How do you grip a surface that is mostly oily but studded with positive charge? The target here, a MarR family transcriptional regulator from Actinomycetes, offers a binder exactly that: helices lined with alanine, leucine, methionine and phenylalanine, with arginines scattered among them. Oily side chains can bury themselves against the first kind of surface, while the arginines reward acids and penalize other positive charges. The binder is a small helical protein of 83 residues. Structures and outcomes alike are computed, with each change's effect inferred from a structure prediction model; nothing here has been measured.

Target sequence: MQQAETPPHPAPAAAPAPAPRHPDDTLVVGLIPLLEPYFRAGAVRDLMPAVLRDAMETHGLTARHGAVLPQLLAAGPLSVGEIARRLHVSLPTASELVGGLHRAGVVDRAEDPANRRRVLVSLAEAYRAPLEAFMVRRGGPLLRALDTLGPAERAGFVAGLTAWVHEVQSG

Starting binder sequence: SKKKLSREEFEDAVYEINKQFKFQFEDAVDEHNEDIERAEDAGELTRETERKLIFKFFILAKGALLEYIMEMSDAIDRYYYGQ

Co-folded model of the target and the binder:
Amino acid sequence: MQQAETPPHPAPAAAPAPAPRHPDDTLVVGLIPLLEPYFRAGAVRDLMPAVLRDAMETHGLTARHGAVLPQLLAAGPLSVGEIARRLHVSLPTASELVGGLHRAGVVDRAEDPANRRRVLVSLAEAYRAPLEAFMVRRGGPLLRALDTLGPAERAGFVAGLTAWVHEVQSG
Amino acid sequence: SKKKLSREEFEDAVYEINKQFKFQFEDAVDEHNEDIERAEDAGELTRETERKLIFKFFILAKGALLEYIMEMSDAIDRYYYGQ
């Protein structure tokens, strides 16, 4: 009987860690899991405001319709062409999204006073405050943390976060 | 009872969802960097103005992420569990 039986292992032990990087790099990597509660509550089950969800369900609106709303909150009023560019969709698609939102009473359309051939889209007033509260929910800790930083530190934070998102999207 | 996606339809959806997130998020970052640079050049970069610019960025970035999560979840559901 010559079989030396080693049972199949669970996943092999991780390869030896590379040599330590700068201590700040190690600290950053160790901090990421501590942010999980912040992002988890904002995930799939963190529902939009009930008044908005009810309107979207009643009128058959989709996540793509919903994607228009943060643009209007942050940078509105916007033309349909500006919405198309910001969402990276065709002009006909943006027009259809705006049309659905308008029929649902979620957005208003009005002629641009400075250019009567241009239509501006804005959040209907009843939805602004609820949407703003929803969008900034859990933003308080981040904004308070940023308030402790000087301008160069804030610029560095943005640059670092941008680089990280780029690496995630490249993988 | 969502309509099932074929493999090709799923791959196309994933490609489009990733592309739209990439553009929206990168546009938000670029806009923020431009707003900061503009404020610095004008000598108007204060704690309050910087906070307002970061708030705008947060709105745009969270919006892009929420859309990504919802659309990707829908595509996954339709490909694996659609009817």
């Amino acid at each position: 009987m010559q079989q030396a039986e080693t049972p199949p292992h669970p996943a092999p032990a991780a390869a030896p860690a590379p040599a330590p990087r700068h201590p700040d790099d190690t600290l950053v990597v160790g901090l990421i899991p501590l942010l999980e509660p912040y992002f988890r509550a904002g995930a799939v089950r963190d529902l939009m405001p009930a008044v908005l969800r009810d309107a979207m369900e009643t009128h058959g609106l989709t996540a793509r319709h919903g994607a228009v709303l943060p643009q209007l909150l942050a940078a509105g009023p916007l033309s349909v062409g500006e919405i198309a560019r910001r969402l990276h969709v065709s002009l006909p698609t943006a027009s259809e999204l705006v049309g659905g939102l308008h029929r649902a009473g979620v957005v208003d359309r009005a002629e641009d006073p400075a250019n009567r051939r241009r239509v501006l889209v804005s959040l209907a007033e009843a939805y602004r405050a609820p949407l703003e509260a929803f969008m900034v929910r859990r933003g308080g800790p981040l904004l308070r943390a940023l308030d402790t930083l000087g301008p160069a530190e804030r610029a560095g934070f943005v640059a670092g976060l941008t680089a990280w998102v780029h690496e995630v999207q490249s993988g | 009872s969502k309509k099932k996606l074929s493999r090709e339809e799923f791959e196309d959806a994933v490609y489009e969802i990733n592309k739209q997130f990439k553009f929206q998020f990168e546009d938000a970052v670029d806009e923020h960097n431009e707003d900061i640079e503009r404020a610095e050049d004008a000598g108007e970069l204060t704690r309050e103005t910087e906070r307002k610019l970061i708030f705008k960025f947060f709105i745009l970035a969270k919006g892009a992420l929420l859309e990504y999560i919802m659309e990707m979840s829908d595509a996954i559901d339709r490909y694996y569990y659609g009817q």

In the starting model, the binder's second helix does most of the work. Its Phe55, Phe58, Ile59 and Leu60 lie against an oily stretch of the target that includes Pro70, Leu73, Ala74, Met135 and Leu143. The first helix reaches the target's Leu87 and His88, and its Glu31 forms a salt bridge with the target's Arg86. Each variant below is compared with the current lead, which at first is this starting design.

Under p.Glu67Leu, the interface with the target is predicted to become much stronger. The binder's Glu67, on the second helix, rests against the target's Ala67. Leu67 touches that alanine and also Ala63 and Arg64. A likely reason is that an oily side chain suits the two alanines better than a charged one. Leu67 is carried forward.

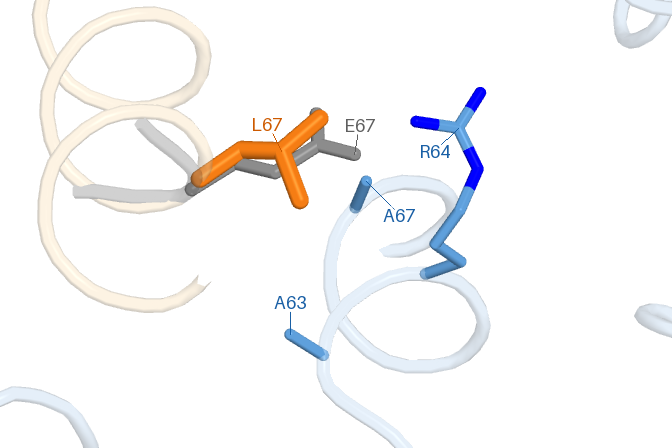
Close-up of p.Glu67Leu, with the old side chain in gray, the new one in orange and the target's Ala63, Arg64 and Ala67 in blue. Throughout, dashed lines are the polar contacts of just the one model drawn; the text follows the consensus of the predictions, so the two can differ.

Benchmarked against the current lead, the p.Gly63Ser variant is predicted to rank far lower for binding. Gly63 sits on the second helix, just grazing the target's Pro70 and Met135. Ser63 presses on Pro70, while the neighboring Lys62 and Leu66 lose their contacts with Met135. Glycine has no side chain, so even a small one may crowd this spot. Gly63 stays.

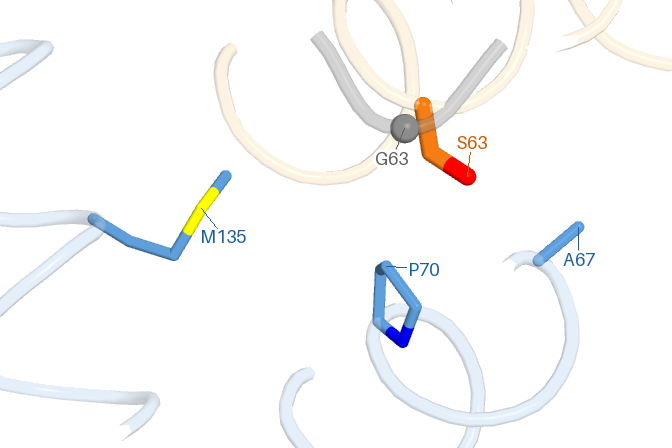
Close-up of p.Gly63Ser beside the target's Ala67, Pro70 and Met135.

The p.Gln24Arg replacement is predicted to compromise affinity for the target. On the first helix, Gln24 only skims the target's Arg86 and Leu87. Arg24 gains a hydrogen bond from its side chain to the backbone of Leu87, yet the variant still falls behind. Two contacts made by other binder residues disappear, Leu66 with Leu47 and Glu71's packing against Arg64, but the contacts don't really explain the loss. The current lead keeps Gln24.

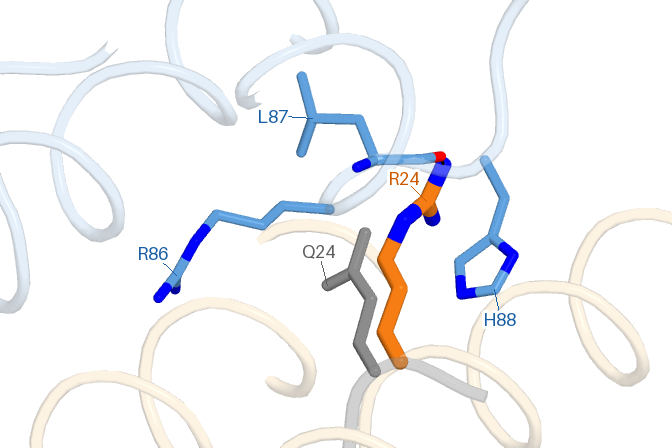
Close-up of p.Gln24Arg near the target's Arg86, Leu87 and His88.

Next comes the p.Leu65Phe variant, and its predicted verdict is neutral for binding. Neither Leu65 nor Phe65, on the second helix, holds a steady contact with the target. Small shifts occur nearby: the binder's Leu66 gains Phe134 and loses Leu47. With no firm partner on either side of the swap, a level result is unsurprising. The replacement is not carried forward.

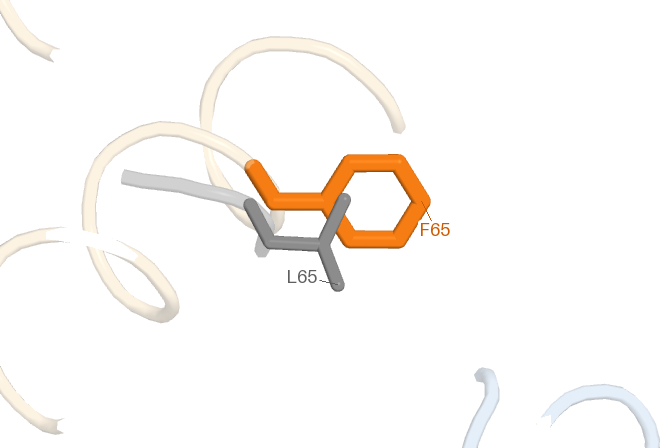
Close-up of p.Leu65Phe, where no target residue is close enough to be drawn.

Binding of this binder to the target, given p.Gln20Trp, is predicted to stay level. Gln20 lies on the first helix, and its side chain hydrogen-bonds to the backbone of the target's Leu87. Trp20 makes the same bond despite its very different size, which may be why little changes. Elsewhere, the binder's Phe21 loses its contact with Gln169. The current lead keeps Gln20.

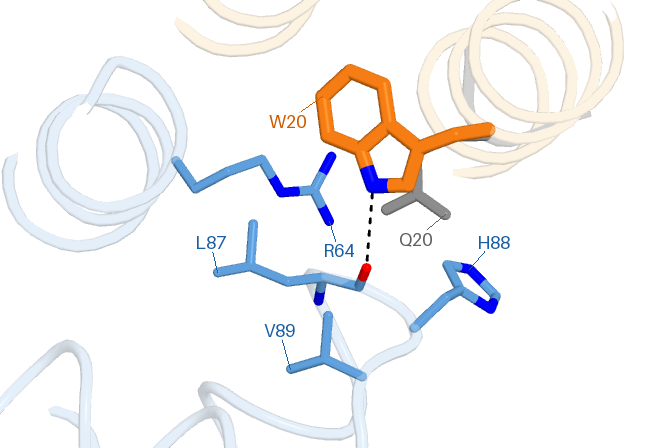
Close-up of p.Gln20Trp near the target's Arg64, Leu87, His88 and Val89.

Under p.Phe55Leu, the interface with the target is predicted to become neither stronger nor weaker. Phe55, on the second helix, touches the target's Val136 and Leu143. Leu55 keeps Leu143 but gives up Val136. Both side chains are oily, so the smaller one probably still suits this greasy patch. Phe55 remains in the current lead.

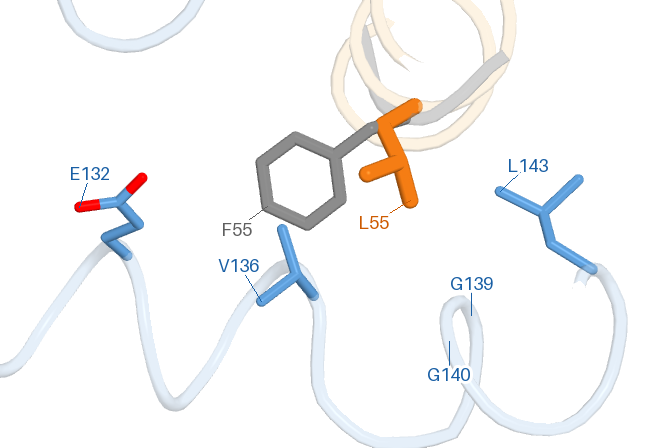
Close-up of p.Phe55Leu among the target's Glu132, Val136, Gly139, Gly140 and Leu143.

Benchmarked against the current lead, the variant combining p.Gly63Ser and p.Leu65Phe is predicted to rank far lower for binding. Ser63 again leans on the target's Pro70, and Phe65 just reaches Phe39. Leu66 loses Met135 and Leu47, and the salt bridge between the binder's Glu50 and the target's Arg154 is gone. Since p.Leu65Phe alone is neutral and p.Gly63Ser alone is strongly unfavorable, the serine is the likelier culprit. Neither replacement is kept.

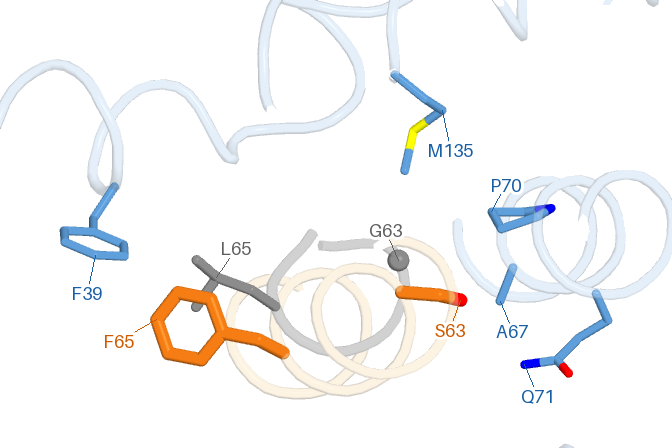
Close-up of p.Gly63Ser with p.Leu65Phe, near the target's Phe39, Ala67, Pro70, Gln71 and Met135.

The p.Lys56Trp replacement is predicted to compromise affinity for the target severely. Lys56, on the second helix, lies along the target's Ala74. The model cannot place Trp56 with any certainty, so its contacts can't be read. One plausible reading is that so bulky a ring system has no comfortable place here. Lys56 stays.

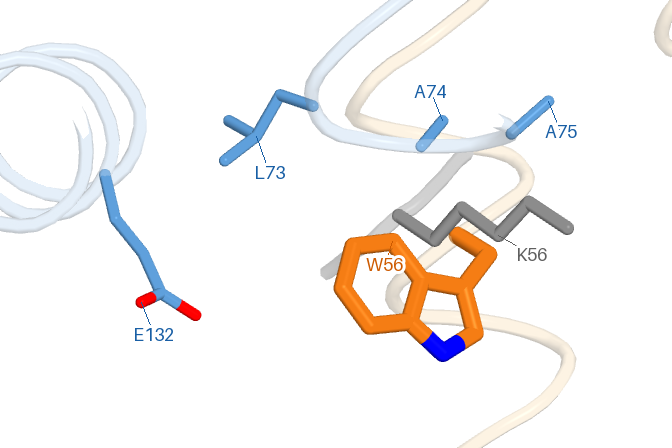
Close-up of p.Lys56Trp near the target's Leu73, Ala74, Ala75 and Glu132.

The next variant pairs p.Phe23Asn with p.Leu65Phe, and its predicted verdict is stabilizing for binding. On the first helix, Asn23 keeps the contact that Phe23 makes with the target's His88. On the second, Phe65 now settles against Phe39, and Leu66 gains Val44 and Phe134. Because p.Leu65Phe alone is neutral, the gain comes either from Asn23 or from the two together; the contacts don't say which. Both replacements join Leu67 in the current lead.

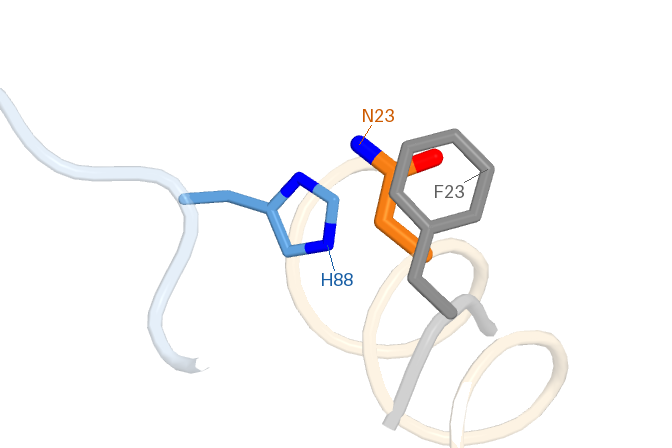
Close-up of p.Phe23Asn beside the target's His88.

Binding of this binder to the target, given p.Leu67Trp and p.Glu71Tyr together, is predicted to drop sharply. Trp67 keeps the target's Ala67 but loses Ala63 and Arg64. One turn further along the second helix, Tyr71 gives up Glu71's salt bridge with Arg64, though it gains Ala63 and a hydrogen bond to Arg64's backbone. Excess bulk and the lost charge pairing could each contribute, and this variant cannot separate them. Leu67 and Glu71 stay.

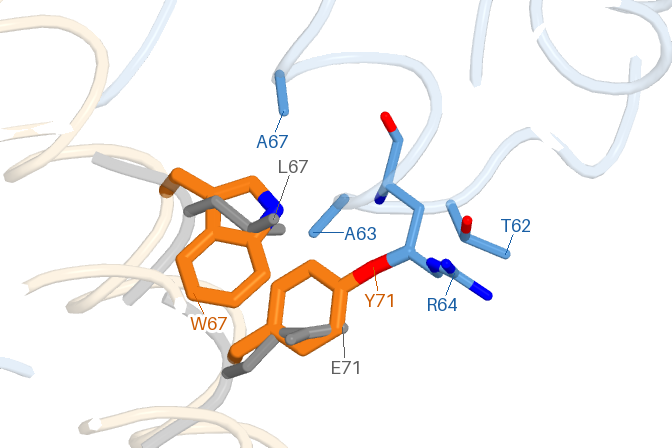
Close-up of p.Leu67Trp and p.Glu71Tyr near the target's Thr62, Ala63, Arg64 and Ala67.

Under p.Gln20Arg and p.Leu66Phe, the interface with the target is predicted to become weaker. Arg20 loses Gln20's hydrogen bond to the Leu87 backbone and comes near the target's Arg64, a repulsive pairing of like charges. Phe66 holds none of the contacts that Leu66 has with Val44 and Phe134. Either loss could matter, and the share of each is unknown. The current lead is unchanged.

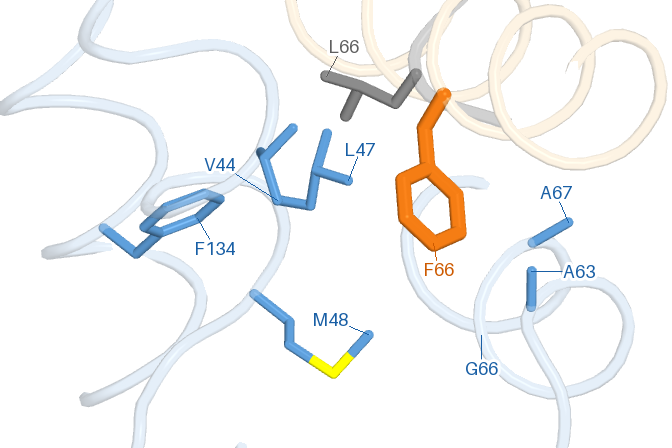
Close-up of p.Leu66Phe near the target's Val44, Leu47, Met48, Ala63, Gly66, Ala67 and Phe134.

Benchmarked against the current lead, which now carries Asn23, Phe65 and Leu67, the p.Gly63Ser variant is predicted to rank far lower for binding. Ser63 once more sits against the target's Pro70, where Gly63 merely skims Pro70 and Met135. No other contact changes, so crowding by the added side chain remains the simplest inference. Gly63 stays.

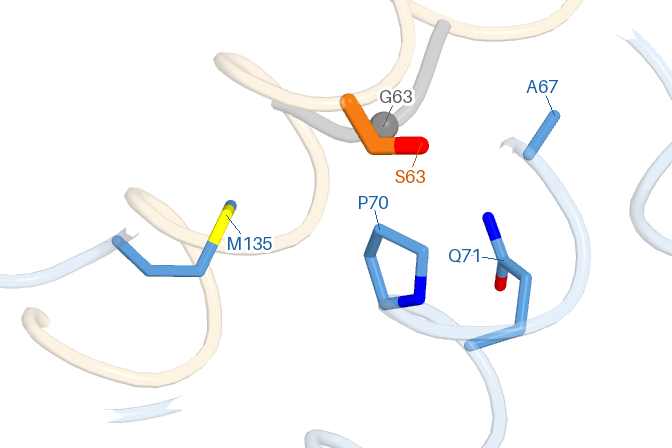
Close-up of p.Gly63Ser in the updated lead, near the target's Ala67, Pro70, Gln71 and Met135.

The p.Phe65Tyr replacement is predicted to spare affinity for the target. Phe65 rests against the target's Phe39, whereas Tyr65 lets go of it and lightly touches Tyr38. Both are aromatic rings of similar size, which may be why the trade costs nothing. The current lead keeps Phe65.

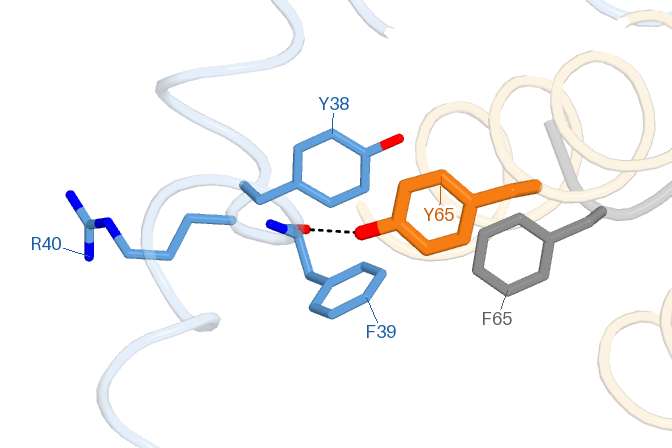
Close-up of p.Phe65Tyr near the target's Tyr38, Phe39 and Arg40.

Next is the p.Asp27Glu variant, and its predicted verdict is destabilizing for binding. On the first helix, Asp27 hydrogen-bonds to the target's His88. Glu27 carries the same charge on a longer side chain, but only skims His88 and Arg86. Asn23 picks up a hydrogen bond to His88 through its own backbone, which does not make up the difference. Length, rather than charge, seems to matter here. Asp27 stays.

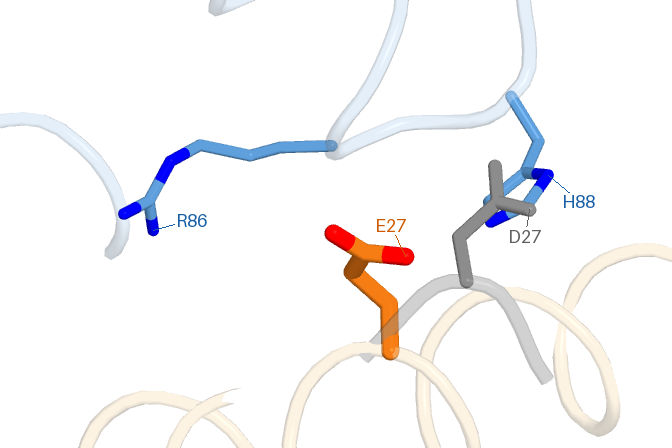
Close-up of p.Asp27Glu beside the target's Arg86 and His88.

Binding of this binder to the target, given p.Lys62Glu, is predicted to rise substantially. On the second helix, Lys62 touches the target's Met135 and hydrogen-bonds to the backbone of Phe134 and Met135. Glu62 gives up those backbone bonds, keeps Met135, and gains a hydrogen bond to Tyr38 and a salt bridge with Arg138. Swapping a positive charge for a negative one beside an arginine is the likely source of the gain. Glu62 is carried forward.

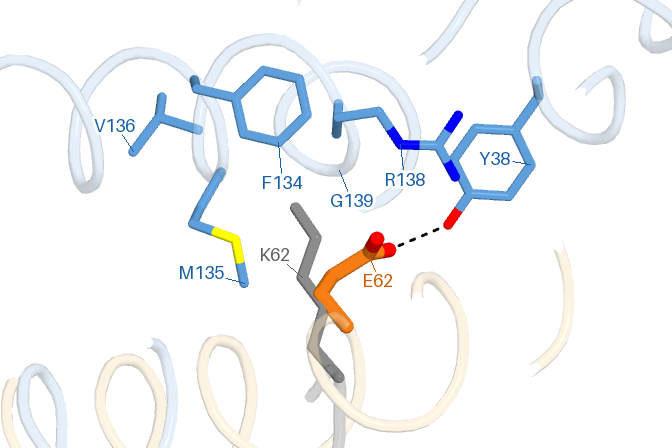
Close-up of p.Lys62Glu among the target's Tyr38, Phe134, Met135, Val136, Arg138 and Gly139.

Under p.Asn23Leu and p.Gln24Lys, the interface with the target is predicted to become neither stronger nor weaker. Leu23 keeps the contact with the target's His88, and Lys24 gains a hydrogen bond to the backbone of Leu87. Gln20 shifts its own bond from Leu87's backbone to that of His88. These contacts largely replace one another, though opposing effects of the two replacements could also be canceling out. Neither is kept.

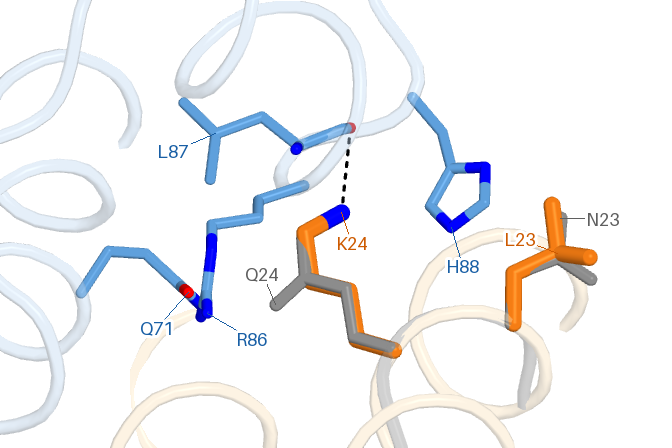
Close-up of p.Asn23Leu and p.Gln24Lys near the target's Gln71, Arg86, Leu87 and His88.

Benchmarked against the current lead, the p.Phe65Met variant is predicted to rank equally for binding. Phe65 touches the target's Tyr38 and Phe39, and Met65 touches both as well. An oily, flexible side chain apparently serves as well as an aromatic ring. Phe65 stays.

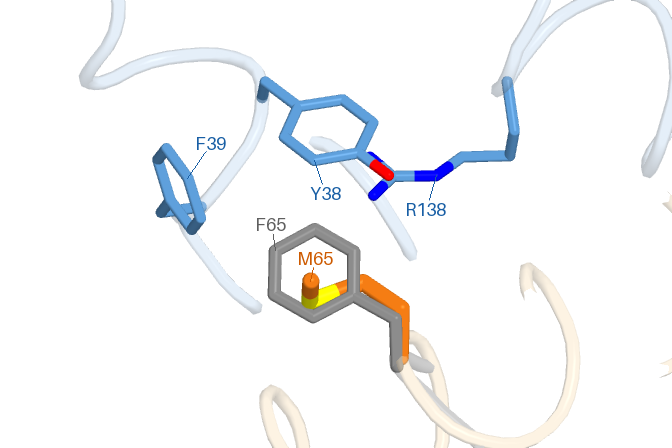
Close-up of p.Phe65Met near the target's Tyr38, Phe39 and Arg138.

The best design overall therefore carries four replacements: p.Phe23Asn, p.Lys62Glu, p.Leu65Phe and p.Glu67Leu. It is predicted to bind far better than the starting design.

Final binder sequence: SKKKLSREEFEDAVYEINKQFKNQFEDAVDEHNEDIERAEDAGELTRETERKLIFKFFILAEGAFLLYIMEMSDAIDRYYYGQ

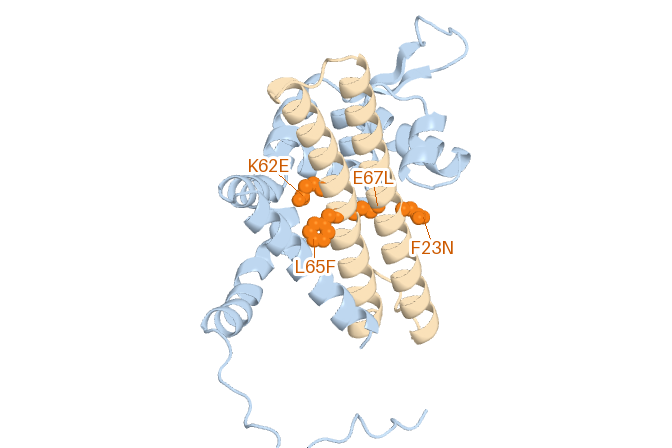
The whole final complex, with the target in pale blue, the binder in pale orange and the side chains that differ from the start as orange spheres.

What does this target want from a binder? The predictions favor a second helix that is oily where it meets the target's oily surface and acidic where it meets arginine. Phe58, Ile59, Leu60 and Met70 supply much of the greasy contact in the final model, though none of them was varied. Position 67 favors leucine over glutamate, and tryptophan there fares badly, if only in company with a change at 71. Position 62 favors glutamate, which can pair with the target's Arg138 and reach Tyr38. Glu31 and Glu71 form similar salt bridges with Arg86 and Arg64; keeping them is sensible, although neither was tested alone.

Close quarters call for restraint. Position 63 favors glycine, since serine is strongly unfavorable in every variant that includes it, and position 56 favors lysine over tryptophan. On the first helix, position 27 favors aspartate, whose shorter reach suits His88 better than glutamate's.

Other positions are more forgiving. Position 65 accepts leucine, phenylalanine, tyrosine or methionine, and position 55 accepts phenylalanine or leucine. Position 20 takes glutamine or tryptophan, while arginine there appears only in a weaker pair. Asparagine at 23 belongs to an improved pair, but its own share is unproven. At 24, arginine is unfavorable while lysine, tested alongside Leu23, is not, so positive charge alone does not settle the matter. The broad advice is to fill the oily surface without crowding it, and to meet its arginines with acids.